The target is non-specific lipid-transfer protein 1 from Arabidopsis thaliana.

Target sequence: ALSCGSVNSNLAACIGYVLQGGVIPPACCSGVKNLNSIAKTTPDRQQACNCIQGAARALGSGLNAGRAAGIPKACGVNIPYKISTSTNCKTVR

Starting nanobody binder, numbered sequentially along its chain: QLQLVESGGGLVQAGGSMRLSCAASRNIFRNLVGWHRQAPGKQRELVAKIYRDIELVADSVKGRFTISRDNTKNTVYLQMNSLKVEDTAVYYCAAFDFSESKMYWGQGTQVTVSS

Structure prediction before any mutation:
């Protein structure tokens, strides 16, 4: 099963972008692609969702939800569900 | 497994300055580190946070408080200037460890601003 450590380490380079904007670092896109490739099962994807929401809560104010939601498309990664703090992770397939 | 120790609090006159330190038991460059405060009868509120080279300060203290870090000492600082009586509170250092998905808290340090 995916650990939140693995999820968060793949997404670490994205944090600056979701806080301050600017150009999405190539390492952020590489991390999103890698996470997508290793989250192969529905439970894996649900776990990744939970981990991301936990990190989003820790980042708190200053996190730009619009920037965060736009990362998959900007990185060319097809994520078949909306990633946001309001997503019910149990509905992620 | 991450220990945080605050220091630097005490009594200060309104208009004065004070610097708080949060010493960590290990490298915290990759952690989200912040200062929170809780005044008597009020909810704990975020004052400032730092992640790598990104610094964010709450609107209520913007222009008066600055957060900074010394990675060689695993220490995060809160520089408080132009202190007001309403800044009186217990100040807590907190760090979020992304690999553990866990928040760590220090024991807090009292700051009292007298008029």
């Amino acid at each position: 099963a995916l650990s939140c450590g693995s999820v968060n380490s793949n997404l670490a380079a994205c944090i600056g972008y979701v806080l301050q904007g600017g150009v999405i670092p190539p390492a952020c896109c590489s991390g999103v692609k890698n996470l997508n490739s290793i989250a192969k099962t529905t439970p894996d994807r649900q776990q990744a969702c939970n981990c991301i929401q936990g990190a989003a809560r820790a980042l708190g104010s200053g996190l730009n939800a619009g920037r965060a939601a736009g990362i998959p498309k900007a990185c060319g990664v097809n994520i078949p569900y909306k990633i946001s703090t309001s997503t019910n992770c149990k509905t992620v397939r | 497994q991450l220990q945080l120790v605050e220091s630097g609090g005490g009594l200060v006159q309104a208009g004065g300055s004070m610097r708080l330190s949060c010493a960590a038991s290990r490298n915290i460059f990759r952690n989200l580190v912040g200062w929170h405060r809780q005044a008597p009868g009020k909810q704990r509120e975020l004052v400032a946070k730092i992640y790598r080279d990104i610094e964010l300060v709450a609107d209520s203290v913007k222009g008066r408080f600055t957060i900074s870090r010394d990675n060689t000492k695993n220490t995060v600082y809160l520089q408080m200037n132009s202190l007001k009586v309403e800044d009186t509170a217990v100040y807590y250092c907190a760090a979020f460890d992304f690999s553990e998905s866990k928040m760590y808290w220090g024991q807090g340090t009292q700051v009292t601003v007298s008029s």

All structures and binding effects described here are computed predictions rather than measurements.

## Variant 1

Q: Binder Leu32 rests on target Ala58 and Leu59, and binder Leu56 grazes target Leu19 and Gly62. Binder Phe96 covers target Ala55 and Ala58, while binder Phe98 meets target Asn8, Ile15 and Ala55. Which way do L32V, L56K, F96Y and F98W shift predicted affinity?

A: Downward, so the starting design stays. No reliable binding pose emerges, and the loss cannot be assigned to any one mutation.

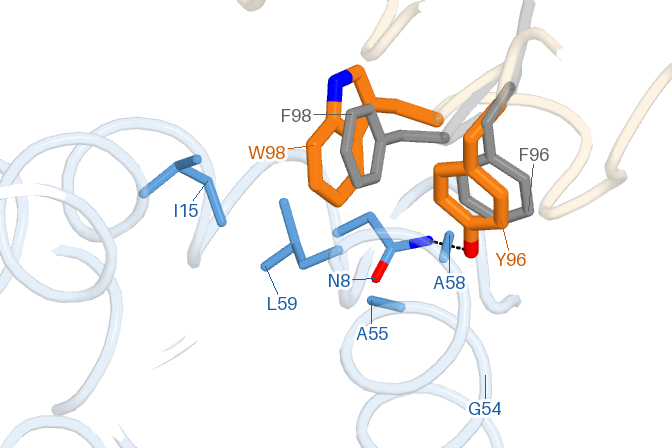
F98W and F96Y near target Asn8, Ile15 and Ala58, with old side chains gray, new ones orange and target residues blue. The close-ups each come from a single predicted structure, whose polar contacts are dashed; some don't hold up in repeat predictions, and the text doesn't count them.

## Variant 2

Q: Binder Tyr51, in CDR2, lies against target Ile15. With Y51T, how would the binder fare relative to the starting design?

A: Likely worse, and its placement becomes uncertain. Threonine is probably too short to cover the nonpolar isoleucine as an aromatic ring does.

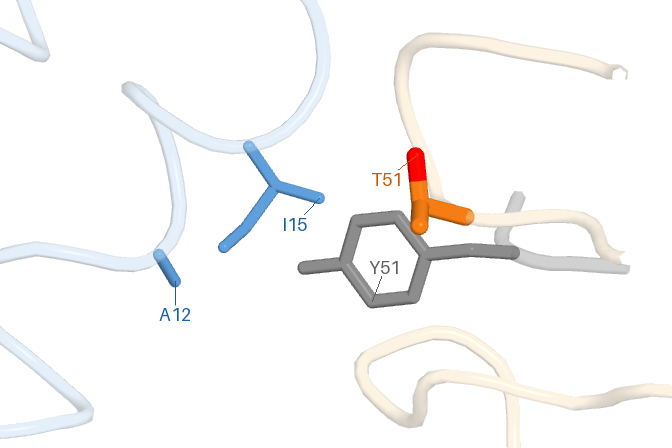
Y51T beside target Ala12 and Ile15.

## Variant 3

Q: Binder Tyr51, Phe96 and Phe98 together cover target Asn8, Ile15, Ala55 and Ala58, and binder Ser101 touches target Cys4. True or false: Y51N, F96Y, F98E and S101T would favor binding.

A: False; predicted binding is far worse, with no dependable pose. Trading two rings for an amide and a carboxylate plausibly leaves this largely nonpolar surface poorly matched.

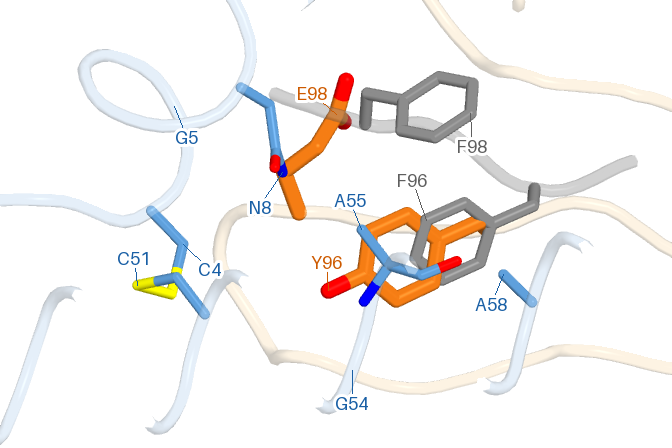
F98E and F96Y with target Asn8, Ala55 and Ala58.

## Variant 4

Q: Binder Lys49 hydrogen-bonds to the backbone of target Leu59, and binder Ile54 sits on target Gly16, Leu19 and Gln20. Binder Phe96 and Phe98 share target Ala55. If we make K49T, I54F, F96Y and F98T, do we lose affinity?

A: Yes, predicted affinity falls. The complex cannot be modelled with confidence, but the threonines may lack the reach of the lysine and ring they replace.

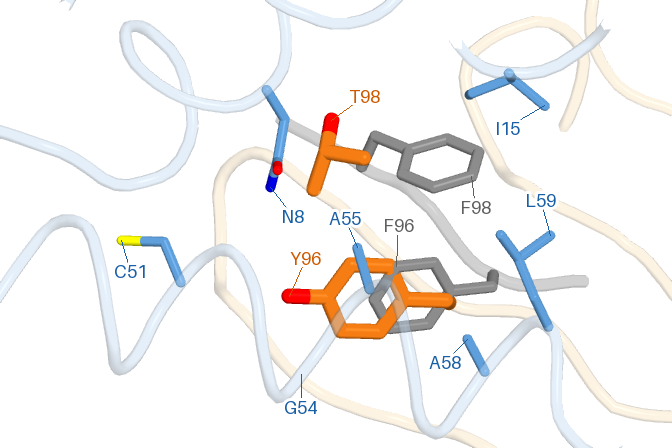
F98T and F96Y among target Ile15, Ala55 and Ala58.

## Variant 5

Q: Binder Ser99, in CDR3, only brushes target Gly5. Is S99L harmful or helpful to the complex?

A: Neither; it is predicted to be roughly neutral and is not kept. The leucine packs against target Gly5, and their backbones form a hydrogen bond, yet these added contacts bring no clear benefit.

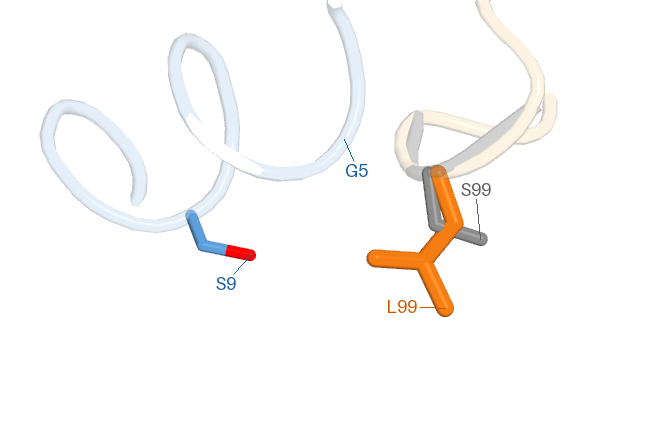
S99L next to target Gly5 and Ser9.

## Variant 6

Q: Binder Leu32 and Phe96 share target Ala58, binder Ile54 meets target Leu19, and binder Phe98 reaches target Ile15. Predict the direction in which L32Y, I54T, F96Y and F98E shift affinity.

A: Downward; affinity likely drops sharply, and no trustworthy pose remains. Every mutation adds polarity to a hydrophobic contact, and stripping water from the new groups is probably costly.

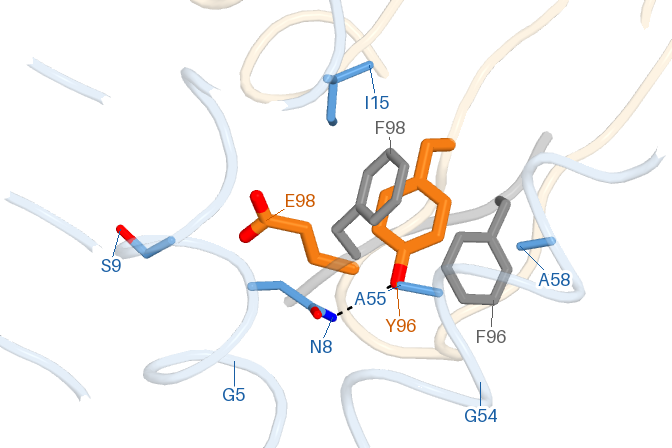
F98E and F96Y near target Asn8, Ile15 and Ala55.

## Variant 7

Q: Binder Leu32 and Phe96 lie along the target helix bearing Ala55, Ala58 and Leu59, while binder Ser99 skims target Gly5. Were the binder to carry L32Y, F96V and S99N, how would it fare?

A: Likely far worse than the starting design. With no settled pose, one can only suggest that tyrosine crowds the helix while valine leaves a gap.

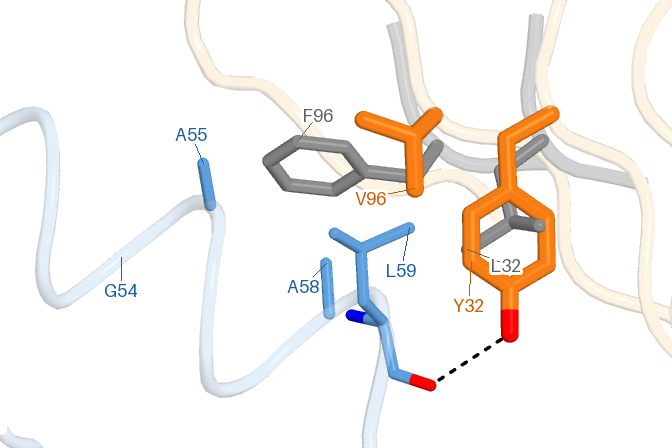
L32Y and F96V with target Ala55, Ala58 and Leu59.

## Variant 8

Q: Binder Tyr51 and Ile54 contact the target helix from Ile15 to Gln20, and binder Phe96 touches target Ala55 and Ala58. True or false: Y51R, I54Y and F96I would favor binding.

A: False; they are predicted to disfavor it strongly, leaving the pose unresolved. A charge beside target Ile15 and two reshaped hydrophobic contacts could each contribute.

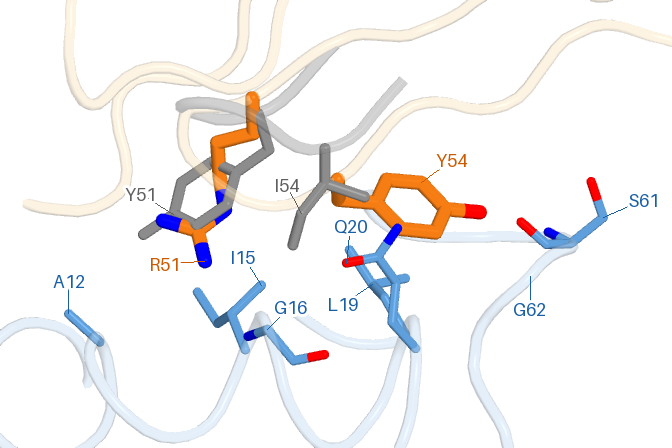
I54Y and Y51R, overlaid on the earlier design's pose, near target Ile15, Leu19 and Gln20.

## Variant 9

Q: Binder Leu32, in CDR1, nestles against target Ala58 and Leu59. If we make L32S alone, do we lose affinity?

A: Yes, predicted affinity falls steeply, and the binder has no convincing placement. Small, polar serine presumably cannot replace leucine's hydrophobic packing. The starting design remains the best design so far.

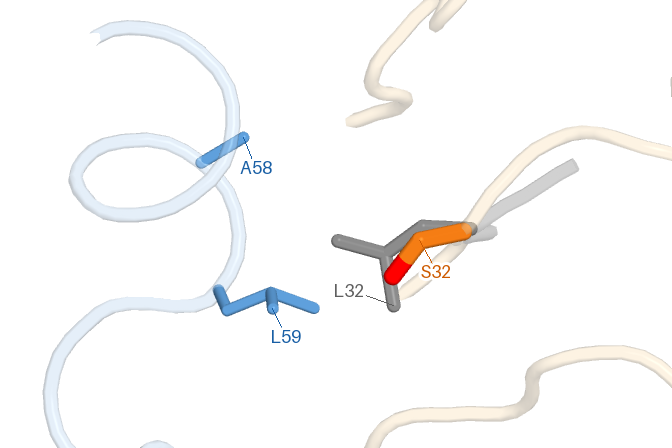
L32S beside target Ala58 and Leu59.

## Variant 10

Q: Binder Met103, in CDR3, has no consistent contact with the target. Is M103W harmful or helpful to the complex?

A: Helpful, by prediction, and it is carried forward. The tryptophan reaches target Ala58, which binder Leu32 and Phe96 also touch. Alanine's small side chain probably leaves room for the broad indole ring to extend the hydrophobic contact.

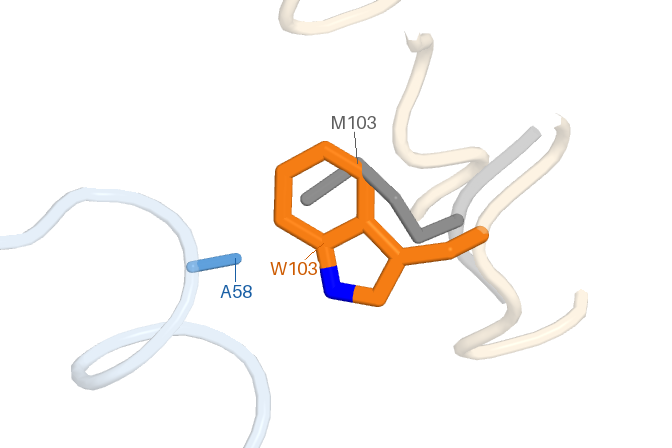
M103W with target Ala58.

## Variant 11

Q: Binder Leu32 and Trp103 touch target Ala58, and binder Ser101 meets target Cys4. Binder Phe98 now spans target Asn8, Ile15, Ala55 and Leu59. Which way do L32M, F98Q, S101F and W103N shift predicted affinity?

A: Far downward from the best design so far, with no reliable pose. Replacing two aromatic side chains with amides likely sacrifices nonpolar packing, though the other mutations may also matter.

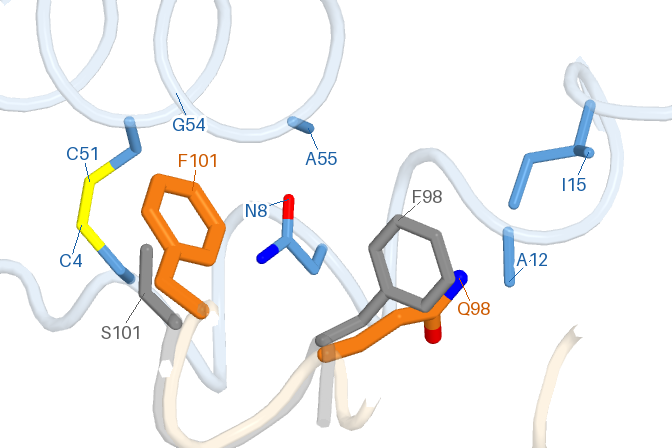
F98Q and S101F near target Cys4, Asn8 and Ile15.

## Variant 12

Q: Binder Leu32 and Phe96 adjoin target Ala58, and binder Lys49 bonds to the backbone of target Leu59. With L32M, K49F and F96W, how would the binder compare with the best design so far?

A: Likely much worse, and the docking is uncertain. Phenylalanine cannot supply lysine's side-chain hydrogen bond, and tryptophan may be too bulky at binder position 96.

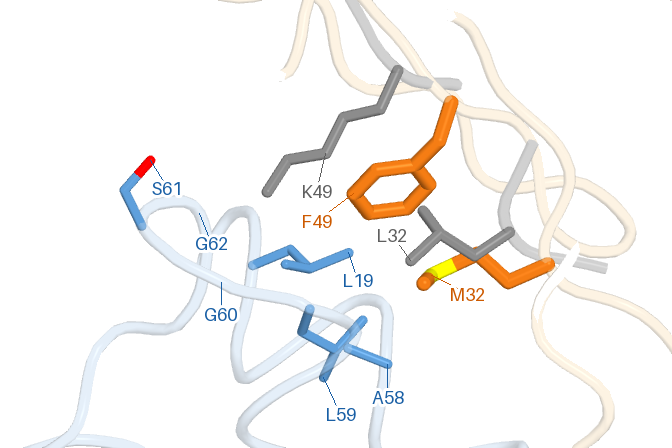
K49F and L32M around target Ala58, Leu59 and Ser61.

## Variant 13

Q: Binder Leu56 grazes target Gly62, and binder Phe96 covers target Ala58. Binder Phe98 lies against target Ile15 and Leu59, and binder Ser99 now shares a backbone hydrogen bond with target Gly5. True or false: L56Y, F96Y, F98D and S99R would favor binding.

A: False; computed binding is far poorer, without a credible pose. One possible cause is charged aspartate facing the nonpolar residues that the ring covered.

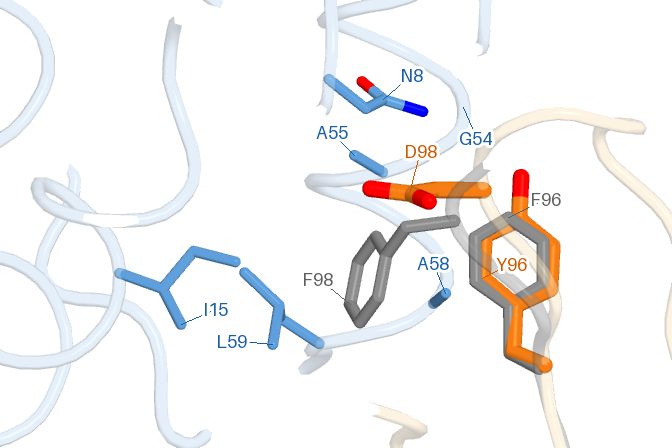
F98D and F96Y, superimposed on the earlier design's pose, with target Ile15, Ala58 and Leu59.

## Variant 14

Q: Binder Phe29, Arg52 and Glu100 make no lasting target contact, while binder Ser99 bonds backbone to backbone with target Gly5. If we make F29Y, R52K, S99I and E100D, do we lose affinity?

A: No, we are predicted to gain it, and all four mutations are kept. Binder Ile99 retains the backbone bond, and the other three still have no steady partner on the target. The contacts do not explain the gain.

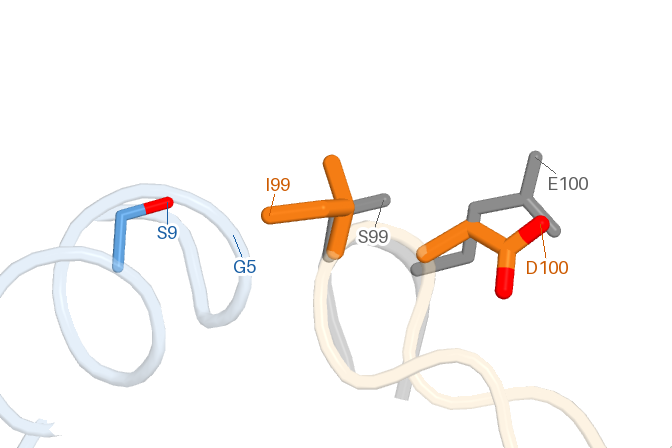
S99I and E100D near target Gly5 and Ser9.

## Variant 15

Q: Binder Arg30 and Asn31 do not consistently reach the target, and binder Ser101 now only brushes target Cys4 and Asn8. Are R30G, N31S and S101D harmful or helpful together?

A: Helpful in the prediction, so they join the best design so far. Binder Asp101 settles against target Cys4, although binder Leu32 loses its contact with target Ala58 and binder Ile99 its bond to target Gly5. The gain might reflect the new packing or a more pliable CDR1.

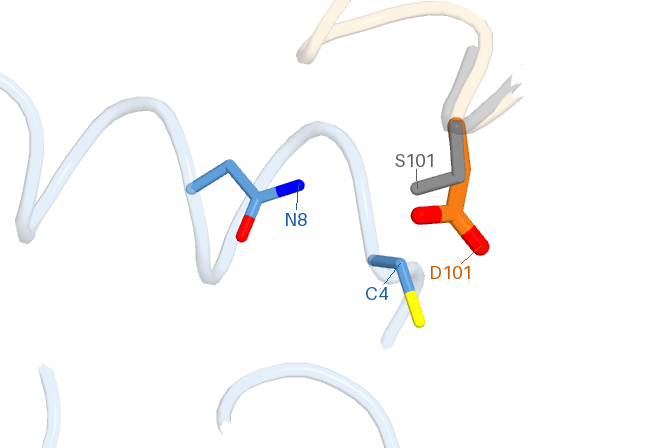
S101D beside target Cys4 and Asn8.

## Variant 16

Q: Binder Tyr51 now rests on target Ile15 and Leu19. Predict the direction in which Y51F shifts affinity.

A: Neither direction; affinity is likely about the same, and tyrosine stays. Phenylalanine preserves both contacts. Together with Y51T, this suggests that the ring matters and the hydroxyl is dispensable.

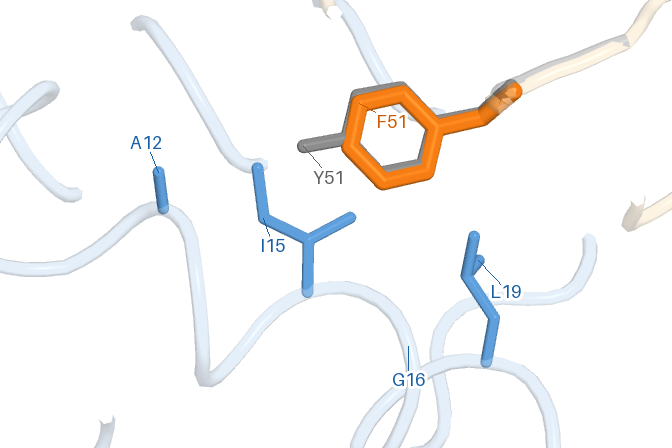
Y51F with target Ile15 and Leu19.

## Variant 17

Q: Binder Leu32 touches target Leu59, binder Tyr51 covers target Ile15 and Leu19, and binder Phe96 meets target Ala58. Were the binder to carry L32Y, Y51L and F96N, how would it fare?

A: Likely far worse than the best design so far, with no well-defined pose. Removing two rings may loosen packing on both target helices, and the new tyrosine may not fit leucine's space.

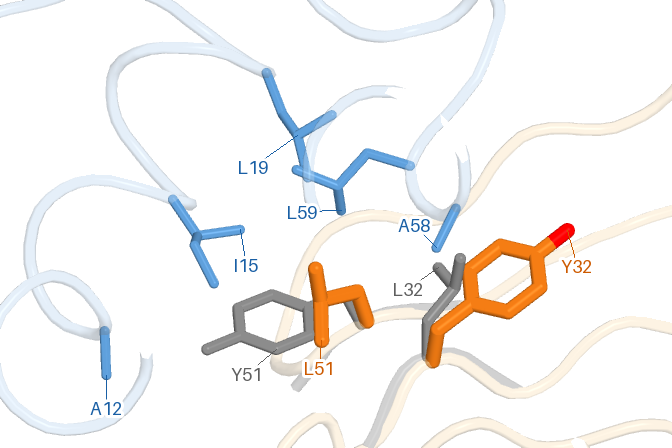
Y51L and L32Y, placed on the earlier design's pose, near target Ile15, Leu19 and Leu59.

## Variant 18

Q: In the binder's CDR2, Asp53, Glu55 and Val57 lack stable target contacts, and Leu56 lightly touches target Gly62. True or false: D53E, E55P, L56H and V57Y would favor binding.

A: True, as modelled, and all four are carried forward. Binder His56 hydrogen-bonds to target Ser61 and lies against both it and target Gly62. A polar ring plausibly suits this loop, though the accompanying mutations could also help by shaping CDR2.

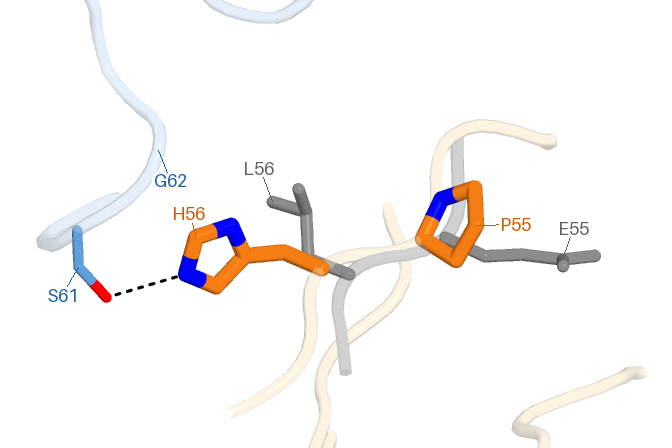
L56H and E55P near target Ser61 and Gly62.

## Variant 19

Q: Binder Tyr51 and Ile54 together cover target Ile15, Gly16, Leu19 and Gln20, and binder Phe96 sits on target Ala58. If we make Y51R, I54V and F96T, do we lose affinity?

A: Yes, predicted affinity falls greatly, so the variant is dropped. No dependable pose emerges; lost aromatic packing and a charge beside hydrophobic residues are plausible causes.

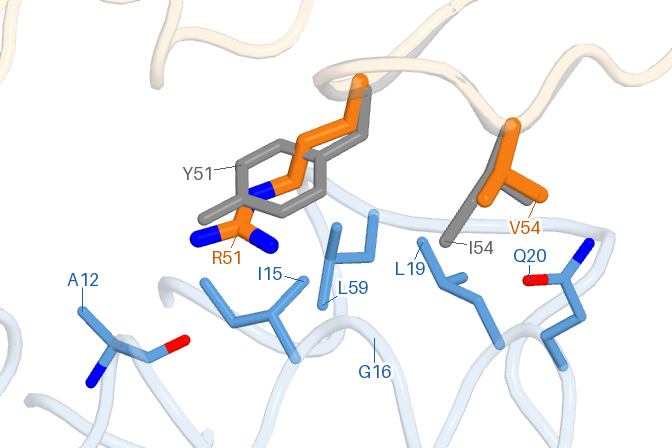
Y51R and I54V, overlaid on the earlier design's pose, with target Ile15, Leu19 and Gln20.

## What the target wants

Variant 18 is the best design overall, predicted to bind far better than the start. It combines the mutations of variants 10, 14, 15 and 18.

Final sequence: QLQLVESGGGLVQAGGSMRLSCAASRNIYGSLVGWHRQAPGKQRELVAKIYKEIPHYADSVKGRFTISRDNTKNTVYLQMNSLKVEDTAVYYCAAFDFIDDKWYWGQGTQVTVSS

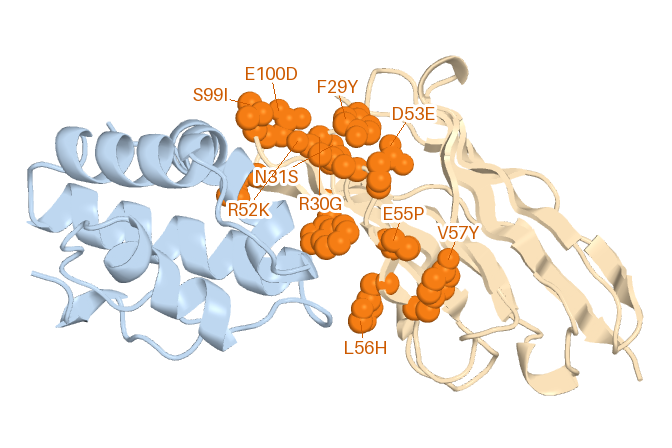
The final complex, with the target pale blue, the binder pale orange and side chains that differ from the start as orange spheres.

The predictions favor a hydrophobic, largely aromatic face against the target's helices. Single mutations give the clearest support for binder Leu32 on target Leu59, an aromatic ring at binder position 51 on target Ile15 and Leu19, and binder Trp103 on target Ala58.

Binder Ile54 adds packing around target Leu19, and binder Phe96 on target Ala58. Binder Phe98 bridges target Ile15, Ala55 and Leu59 while its backbone hydrogen-bonds to target Asn8. Every variant altering these three binder residues fares worse, but none isolates them.

Around this core, the favored design has binder Lys49 hydrogen-bonding to the backbone of target Leu59 and Ser61, and binder His56 to target Ser61. At the other edge, binder Ile99 meets target Ser9 and binder Asp101 meets target Cys4.

The predictions argue against small, polar or charged replacements in the core, and against reshaping several core residues at once. They favor keeping it intact and varying the surrounding positions that make little or no contact.